# Minibinder substitutions against a C1q domain-containing protein

The target is a C1q domain-containing protein from Paenibacillus.

Target sequence: MSIRKVKKGTCRPRSFKSAFKAVSAKNQSIGRPEFGVTVKYGKVIFDAANEYNPVTSSFMPKHDGVYSLFGSILYRRGSQEPDEVQLLLTVNDIVVFAGSKVIHSDREIIAAAAVKRLRKGDKVKLSASSHVSGGFILKGGSTRFKGKRIR

Starting binder sequence: MTEADREMLRKFFARLARNTREYARQLRSGKTSPEDVAMTGNAVAMQARFFLWFIERVEREDRRERRRRGQ

In silico complex, binder last:
Amino acid sequence: MSIRKVKKGTCRPRSFKSAFKAVSAKNQSIGRPEFGVTVKYGKVIFDAANEYNPVTSSFMPKHDGVYSLFGSILYRRGSQEPDEVQLLLTVNDIVVFAGSKVIHSDREIIAAAAVKRLRKGDKVKLSASSHVSGGFILKGGSTRFKGKRIR
Amino acid sequence: MTEADREMLRKFFARLARNTREYARQLRSGKTSPEDVAMTGNAVAMQARFFLWFIERVEREDRRERRRRGQ
Repeated sequence: MSIRKVKKGTCRPRSFKSAFKAVSAKNQSIGRPEFGVTVKYGKVIFDAANEYNPVTSSFMPKHDGVYSLFGSILYRRGSQEPDEVQLLLTVNDIVVFAGSKVIHSDREIIAAAAVKRLRKGDKVKLSASSHVSGGFILKGGSTRFKGKRIR
Repeated sequence: MTEADREMLRKFFARLARNTREYARQLRSGKTSPEDVAMTGNAVAMQARFFLWFIERVEREDRRERRRRGQ
């Protein structure tokens, strides 16, 4: 038995793993493009420690740690105009990663990722905004939010 | 400007202000990596650009509404 990363006298139970994955269940209008929206990831694929709230689409770790975090959207633009789309990964409304892309295709994936030290109760979520009205965040597995504690 | 616009603008400003304060803290402390400082600064700049675009749109809508009322 390795004594590293083991609680006193025991092996690490799998129930201590912090990991979640959720995907979008419903197309979401970007609304007024300048304001941005909280991206909704309402279909939980798994949530090992019950740390993800699909109603608010937010991850709230139960333990301090270093977390690997990832979010993406499949975005359909509202017109033939090139559209600047940004995806913000936030911790307590502080941006820890801003993904941005000027899209020229009808559909593109925009992603945001970070490895970040989090405290218990931090609130992690994604916000998306665009420059051109009429765009949509499309449902399905390409619009997803996942993470795990790595330390 | 509508009340819904005012509410959204207040929420947007609160987020922009929070991120601007975080950017300033990062610059002052000198302990944040150059890459993370650039990320936070870019996020502030991107939000500010969208804010200015929103203000211009609201002003355009207000001018059109005044003309409809004959003012």

All binding outcomes here are judged from predicted structures, so structures and outcomes alike are computed rather than measured.

## T32A

Problem: How does the T32A mutant stack up against the starting design on binding?

Solution: Roughly level, by prediction. Neither threonine nor alanine at this binder loop position keeps a lasting contact with the target. The starting design remains the template, the best design so far, from which each new mutant is made.

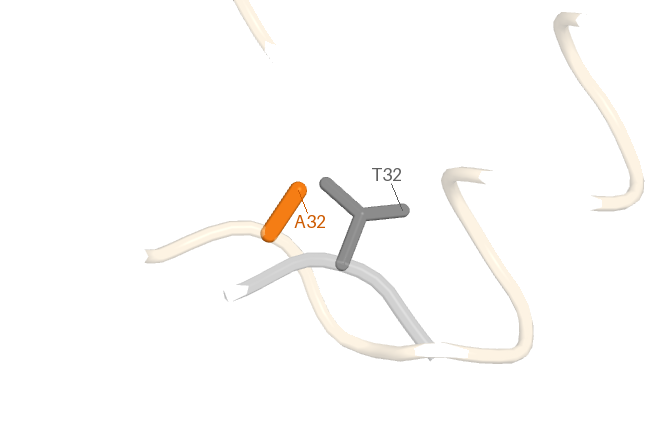
T32A is shown with the old side chain gray and the new one orange; target residues, blue in other close-ups, are too distant to appear. Only one of the repeated predictions is pictured each time, with dashes for its possible hydrogen bonds; a bond that most other predictions lack is treated as absent in the text.

## D5E, F12R and Q47S

Problem: In which direction do D5E, F12R and Q47S push binding?

Solution: Downward, as predicted, so the template stays. In the binder's first helix, D5 forms a salt bridge with target R32, and F12 rests on target F35. Q47, in the second helix, only grazes the target. The mutant cannot be placed reliably, so its contacts are unknown and no single substitution can be blamed.

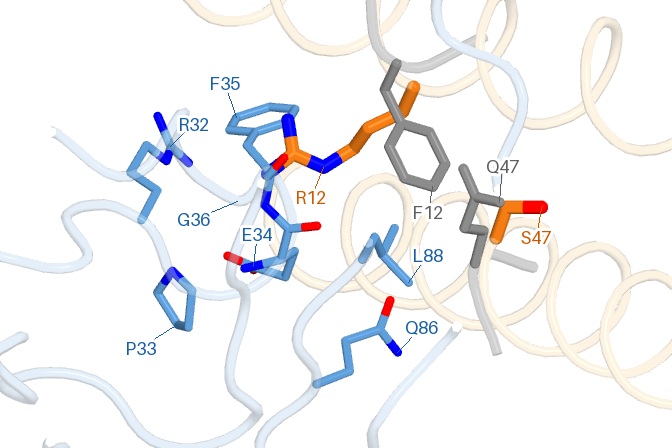
F12R and Q47S are overlaid on the template's pose near target F35, Q86 and L88.

## A43P

Problem: How does A43P alter the way the binder recognises the target?

Solution: Predicted recognition worsens, and the template keeps alanine. A43 sits in the second helix against target V95, while the mutant has no dependable binding arrangement. Proline lacks the backbone hydrogen that a helix uses for bonding, so it probably distorts this stretch.

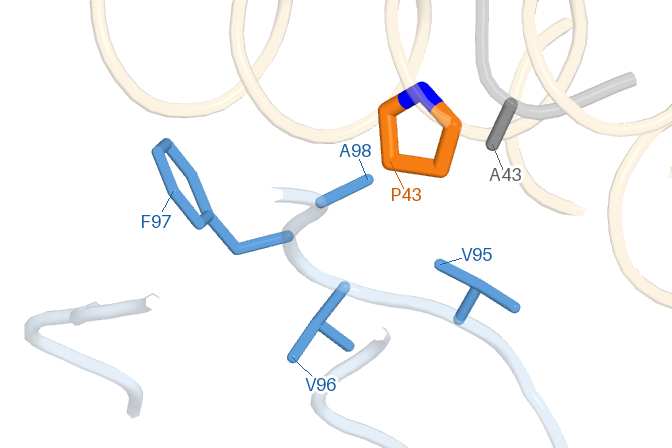
A43P is shown beside target V95, V96, F97 and A98.

## R18W and M46H

Problem: How does the mutant with R18W and M46H compare with the template?

Solution: It falls behind in predicted binding and is set aside. Binder R18 lies against target D93 and I94, and binder M46 against target Q86, A98 and S100. Rigid rings may fit less well than these flexible chains, but the mutant's placement is too uncertain to tell.

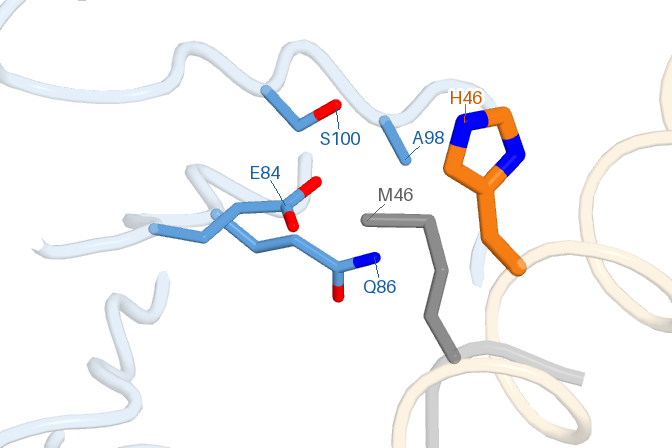
M46H is shown with target E84, Q86, A98 and S100.

## E22R

Problem: Which way does E22R move binding?

Solution: Downward in the prediction, so E22 stays. This first-helix glutamate leans on target I94. Arginine reverses the charge and lengthens the side chain, and no trustworthy pose emerges. The contact with an uncharged isoleucine does not by itself explain the loss.

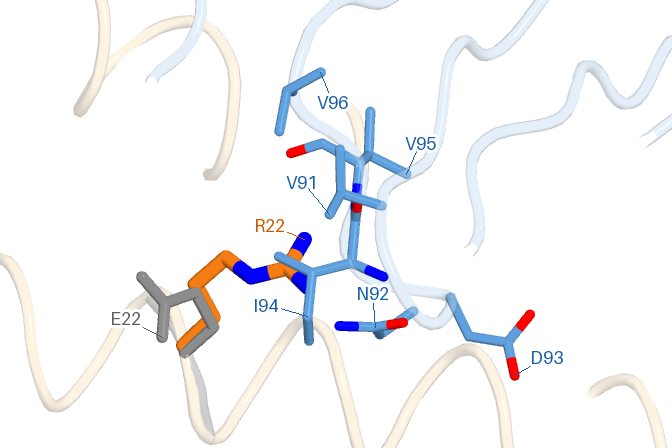
E22R is overlaid on the template's pose near target D93, I94 and V95.

## Q47L

Problem: What does Q47L do to recognition of the target?

Solution: Predicted recognition improves greatly, and this mutant becomes the template. Binder Q47 only brushes target Q86, L88 and V95, whereas leucine settles against L88 and V95. A nonpolar side chain likely suits these hydrophobic strand residues better than a polar amide does.

The binder also shifts. Among other changes, its M8 reaches target P33 and its R15 reaches target F35, while a hydrogen bond to the backbone of target D93 passes from binder N19 to R15.

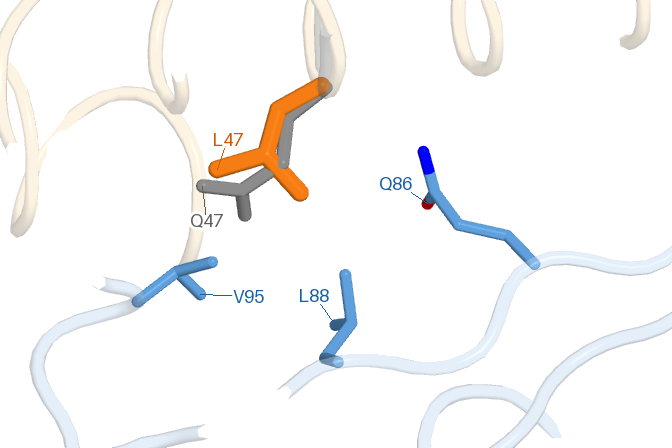
Q47L is shown near target Q86, L88 and V95, with the old binder laid onto the new pose.

## M46A and W53R

Problem: Where does the mutant with M46A and W53R stand against the template?

Solution: Ahead in predicted binding, and it becomes the template. In the second helix, A46 keeps a backbone hydrogen bond to target Q86 but gives up methionine's contact with target A98. Binder W53 lies against target E84, V102 and H131; arginine instead forms a salt bridge with E84, as binder R49 loses its own. Either the smaller side chain or the new charge pairing could account for the gain.

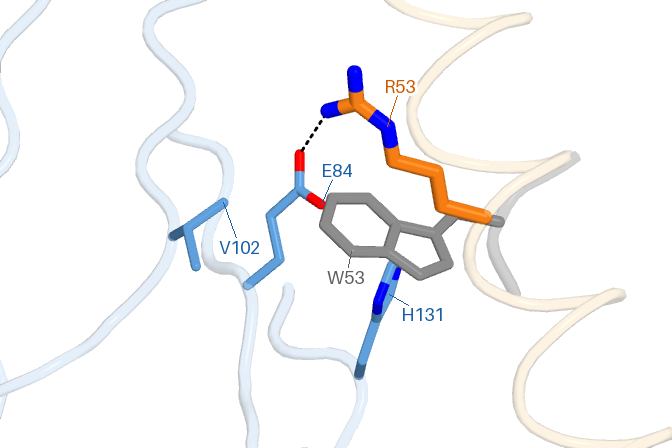
W53R is shown with target E84, V102 and H131.

## F50H

Problem: In which direction does F50H push binding?

Solution: Downward, by prediction, and the template is unchanged. From the second helix, F50 touches target F35, E84, V85, Q86, S129 and H131. Histidine adds hydrogen bonds to target S129 and H131 but no longer packs against F35, V85 or S129. The new bonds apparently do not repay the lost coverage of the larger ring.

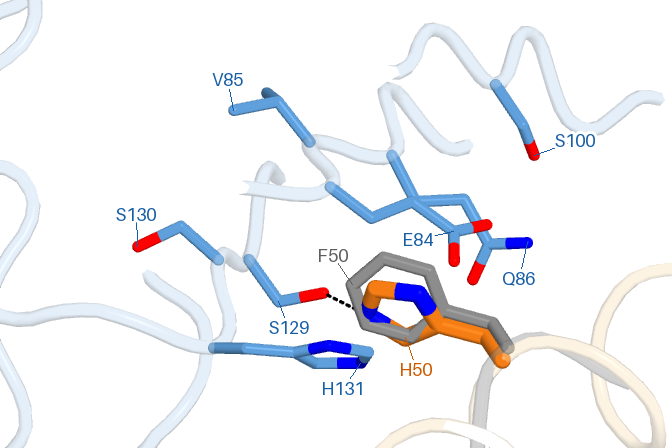
F50H is shown among target E84, V85, Q86, S129 and H131.

## F12I and R53E

Problem: How do F12I and R53E affect recognition?

Solution: Predicted recognition is about the same, and neither is kept. Binder I12 still touches target F35, while binder E53 replaces the salt bridge to target E84 with a like-charge approach. A new salt bridge between binder K11 and target E34 may compensate, or the pairing at position 53 may matter little.

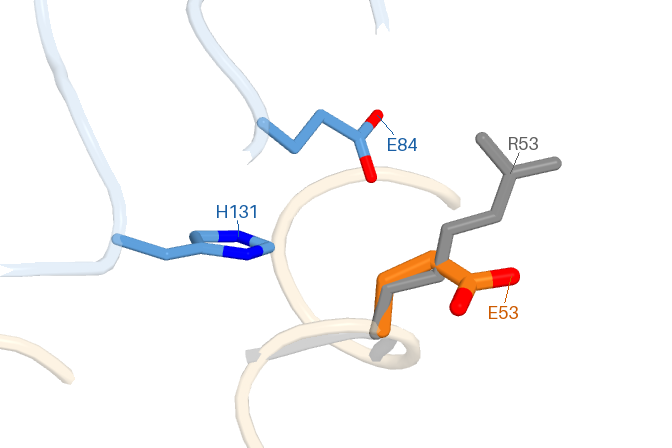
R53E is shown beside target E84 and H131.

## A4T, E22V and R53Y

Problem: How does the mutant with A4T, E22V and R53Y measure up?

Solution: It trails the template in predicted binding and is dropped. Binder T4 and V22 preserve the contacts with target P33 and I94, respectively. Binder Y53 loses the salt bridge and only skims target E84 and H131. That may contribute, but the previous mutant loses the same bridge without falling behind, so the cause is unclear.

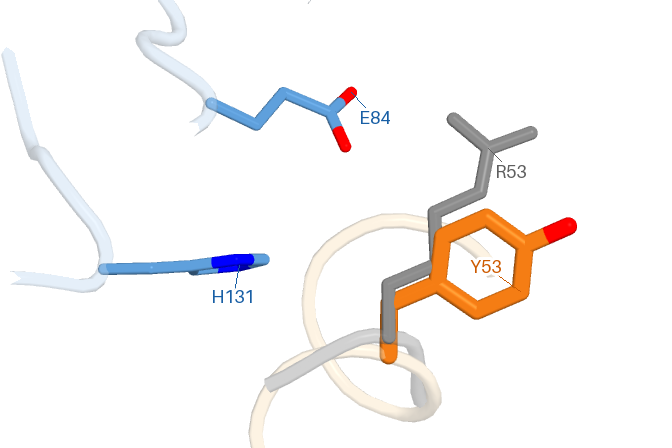
R53Y is shown next to target E84 and H131.

## F12A

Problem: Which way does F12A move binding?

Solution: Predicted binding roughly stays put, and so does the template. Alanine still reaches target F35, suggesting that binder position 12 needs no large ring. Elsewhere, binder K11 pairs with target E34, while binder R15 loses touch with target L88.

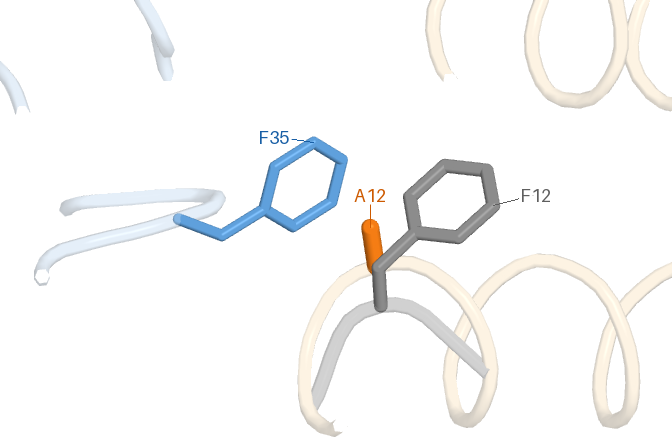
F12A is shown with target F35.

## R18K, N19L and R53E

Problem: How do R18K, N19L and R53E alter recognition?

Solution: Modelled recognition worsens, and none is carried forward. Binder K18 still meets target I94. Binder L19 touches target V95 but cannot make asparagine's hydrogen bond to its backbone. The salt bridge with target E84 passes from binder position 53 to R49, and binder L47 loses contact with target L88. Looser anchoring on the target's strands is a plausible cause, though no substitution is isolated.

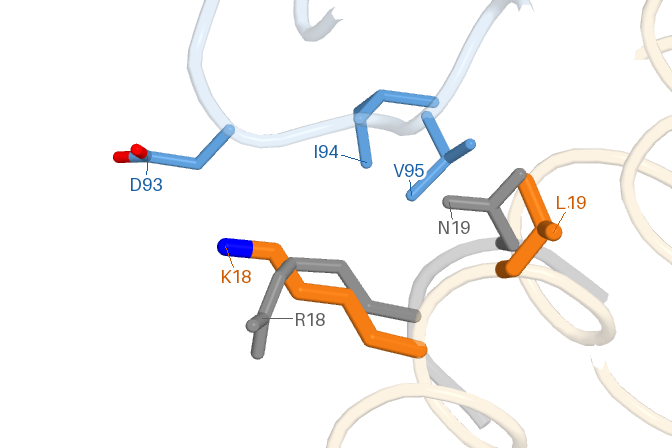
N19L and R18K are shown along target D93, I94 and V95.

## F12G, F50Y and F51I

Problem: How does the mutant with F12G, F50Y and F51I stack up against the template?

Solution: Ahead in predicted binding, so it becomes the template. Binder Y50 keeps all of phenylalanine's contacts and adds hydrogen bonds to the backbone of target E84 and S129. Binder G12 hardly reaches target F35, but I51 now rests on that ring, where F51 has no stable contact. Binder M8 also gains a backbone hydrogen bond with target P33, and binder K11 a salt bridge with target E34.

Unlike histidine, tyrosine adds polar bonds without sacrificing packing. That may explain the gain, but the credit belongs to the substitutions together.

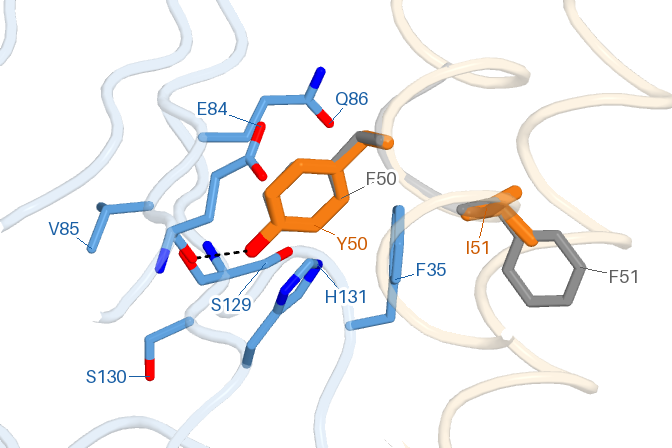
F50Y and F51I are shown with target F35, E84, Q86, S129 and H131.

## R15L and A43L

Problem: In which direction do R15L and A43L push binding?

Solution: Sharply downward in the prediction, and the template stands. Binder R15 lies across target L88 and V95, whereas L15 touches target F35 instead. Binder L43 spreads beyond target V95 to V96, F97 and A98. Meanwhile, binder D36 loses its salt bridge to target K116, and binder A46 its hydrogen bond to target Q86. Added bulk at position 43 may prop the second helix away, though losing R15 could matter as much.

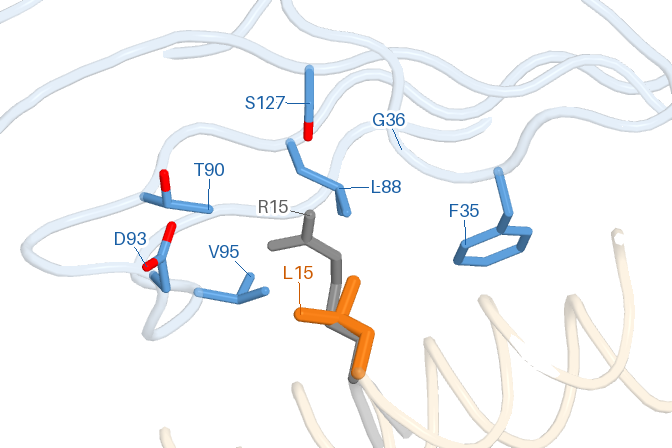
R15L is shown near target F35, L88, D93 and V95.

## E7F and E22W

Problem: What do E7F and E22W do to recognition?

Solution: Predicted recognition becomes far worse, and both glutamates stay. Binder E7 rests on target P33, while F7 only grazes target E34. Binder W22 retains the contact with target I94. Binder M8 loses its backbone bond with target P33, and binder K11 its bridge to target E34, suggesting that the first helix loosens its hold on this loop.

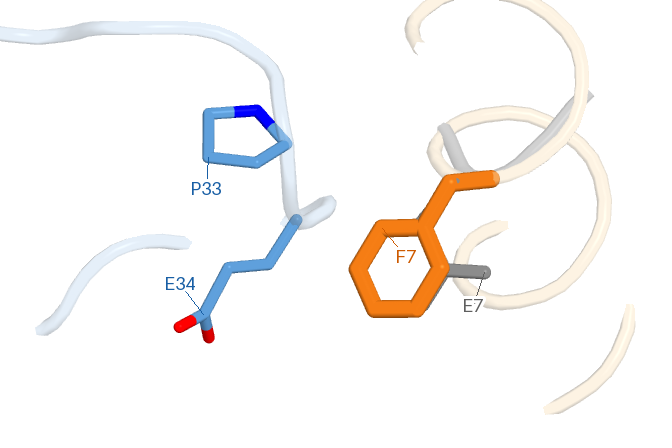
E7F is shown beside target P33 and E34.

## K11M

Problem: How does the K11M mutant compare with the template?

Solution: Roughly level in predicted binding, so lysine stays. Methionine in the first helix lies against target E34 in place of a salt bridge. That charge pair appears dispensable when packing replaces it.

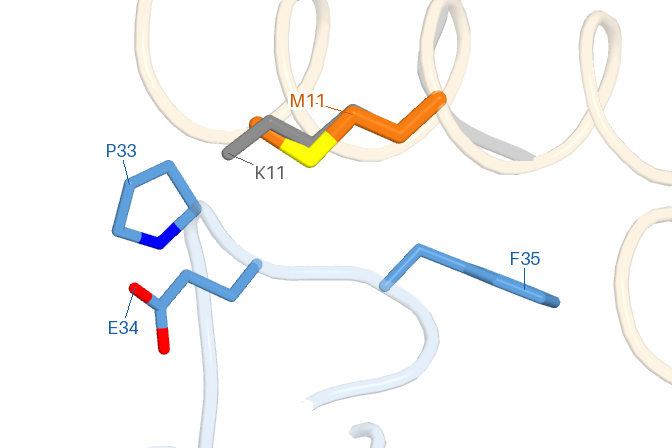
K11M is shown with target P33, E34 and F35.

## A43M, L47V and E61R

Problem: Which way do A43M, L47V and E61R move binding?

Solution: Downward, by prediction, and the template is retained. Binder M43 extends across target V95 to A98, but the shorter V47 loses target L88 and only brushes target F35 and V95. Binder R61 makes no lasting contact, giving up glutamate's salt bridge with target R32 along with its like-charge approach to target E81. Thinner packing at position 47 is a plausible cause, although any of these second-helix substitutions could contribute.

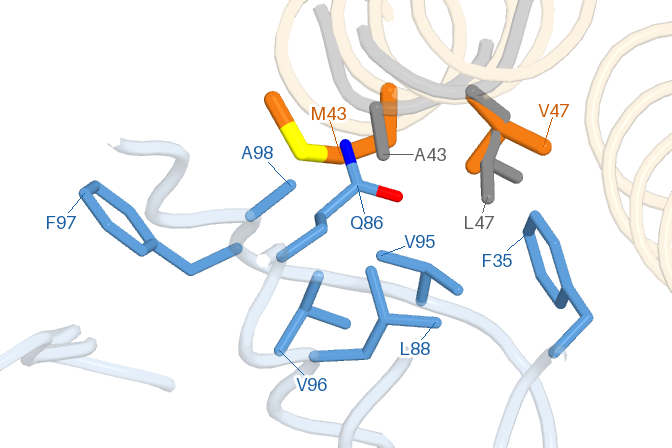
A43M and L47V are shown with target F35, L88 and V95 to A98.

## The best design

The best design carries F12G, M46A, Q47L, F50Y, F51I and W53R. Its interface is confidently modelled, and it is predicted to bind far better than the starting design.

Final sequence: MTEADREMLRKGFARLARNTREYARQLRSGKTSPEDVAMTGNAVAALARYILRFIERVEREDRRERRRRGQ

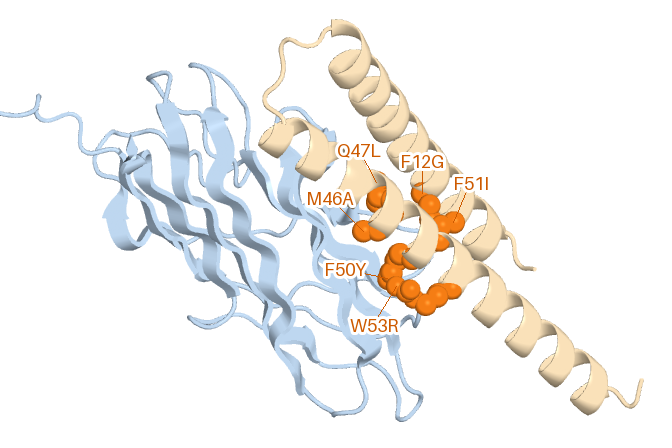
The whole final complex is shown with the target pale blue, the binder pale orange and the side chains that differ from the start as orange spheres.

## What this target wants from a binder

The predictions favor a nonpolar side chain at binder position 47 long enough to reach target L88 and V95; leucine gives a large gain on its own. At position 50 they favor a large aromatic ring among target F35, E84 to Q86, S129 and H131. The best design uses tyrosine there, which also bonds to the target backbone, with binder I51 alongside on target F35.

Around this core, the favored binder has alanines at 43 and 46, keeps R15, N19 and E22 along the target's strands, and holds E7 and M8 against target P33. Much of that evidence comes from combined substitutions. Binder position 12 tolerates smaller side chains, and the salt bridges at positions 11 and 53 appear replaceable.

The predictions disfavor proline at binder position 43, histidine at 50 and arginine at 22. With less certainty about individual causes, they also argue against bulk at 43, a shorter side chain at 47, aromatics at 7 and 22, and leucine at 15 or 19.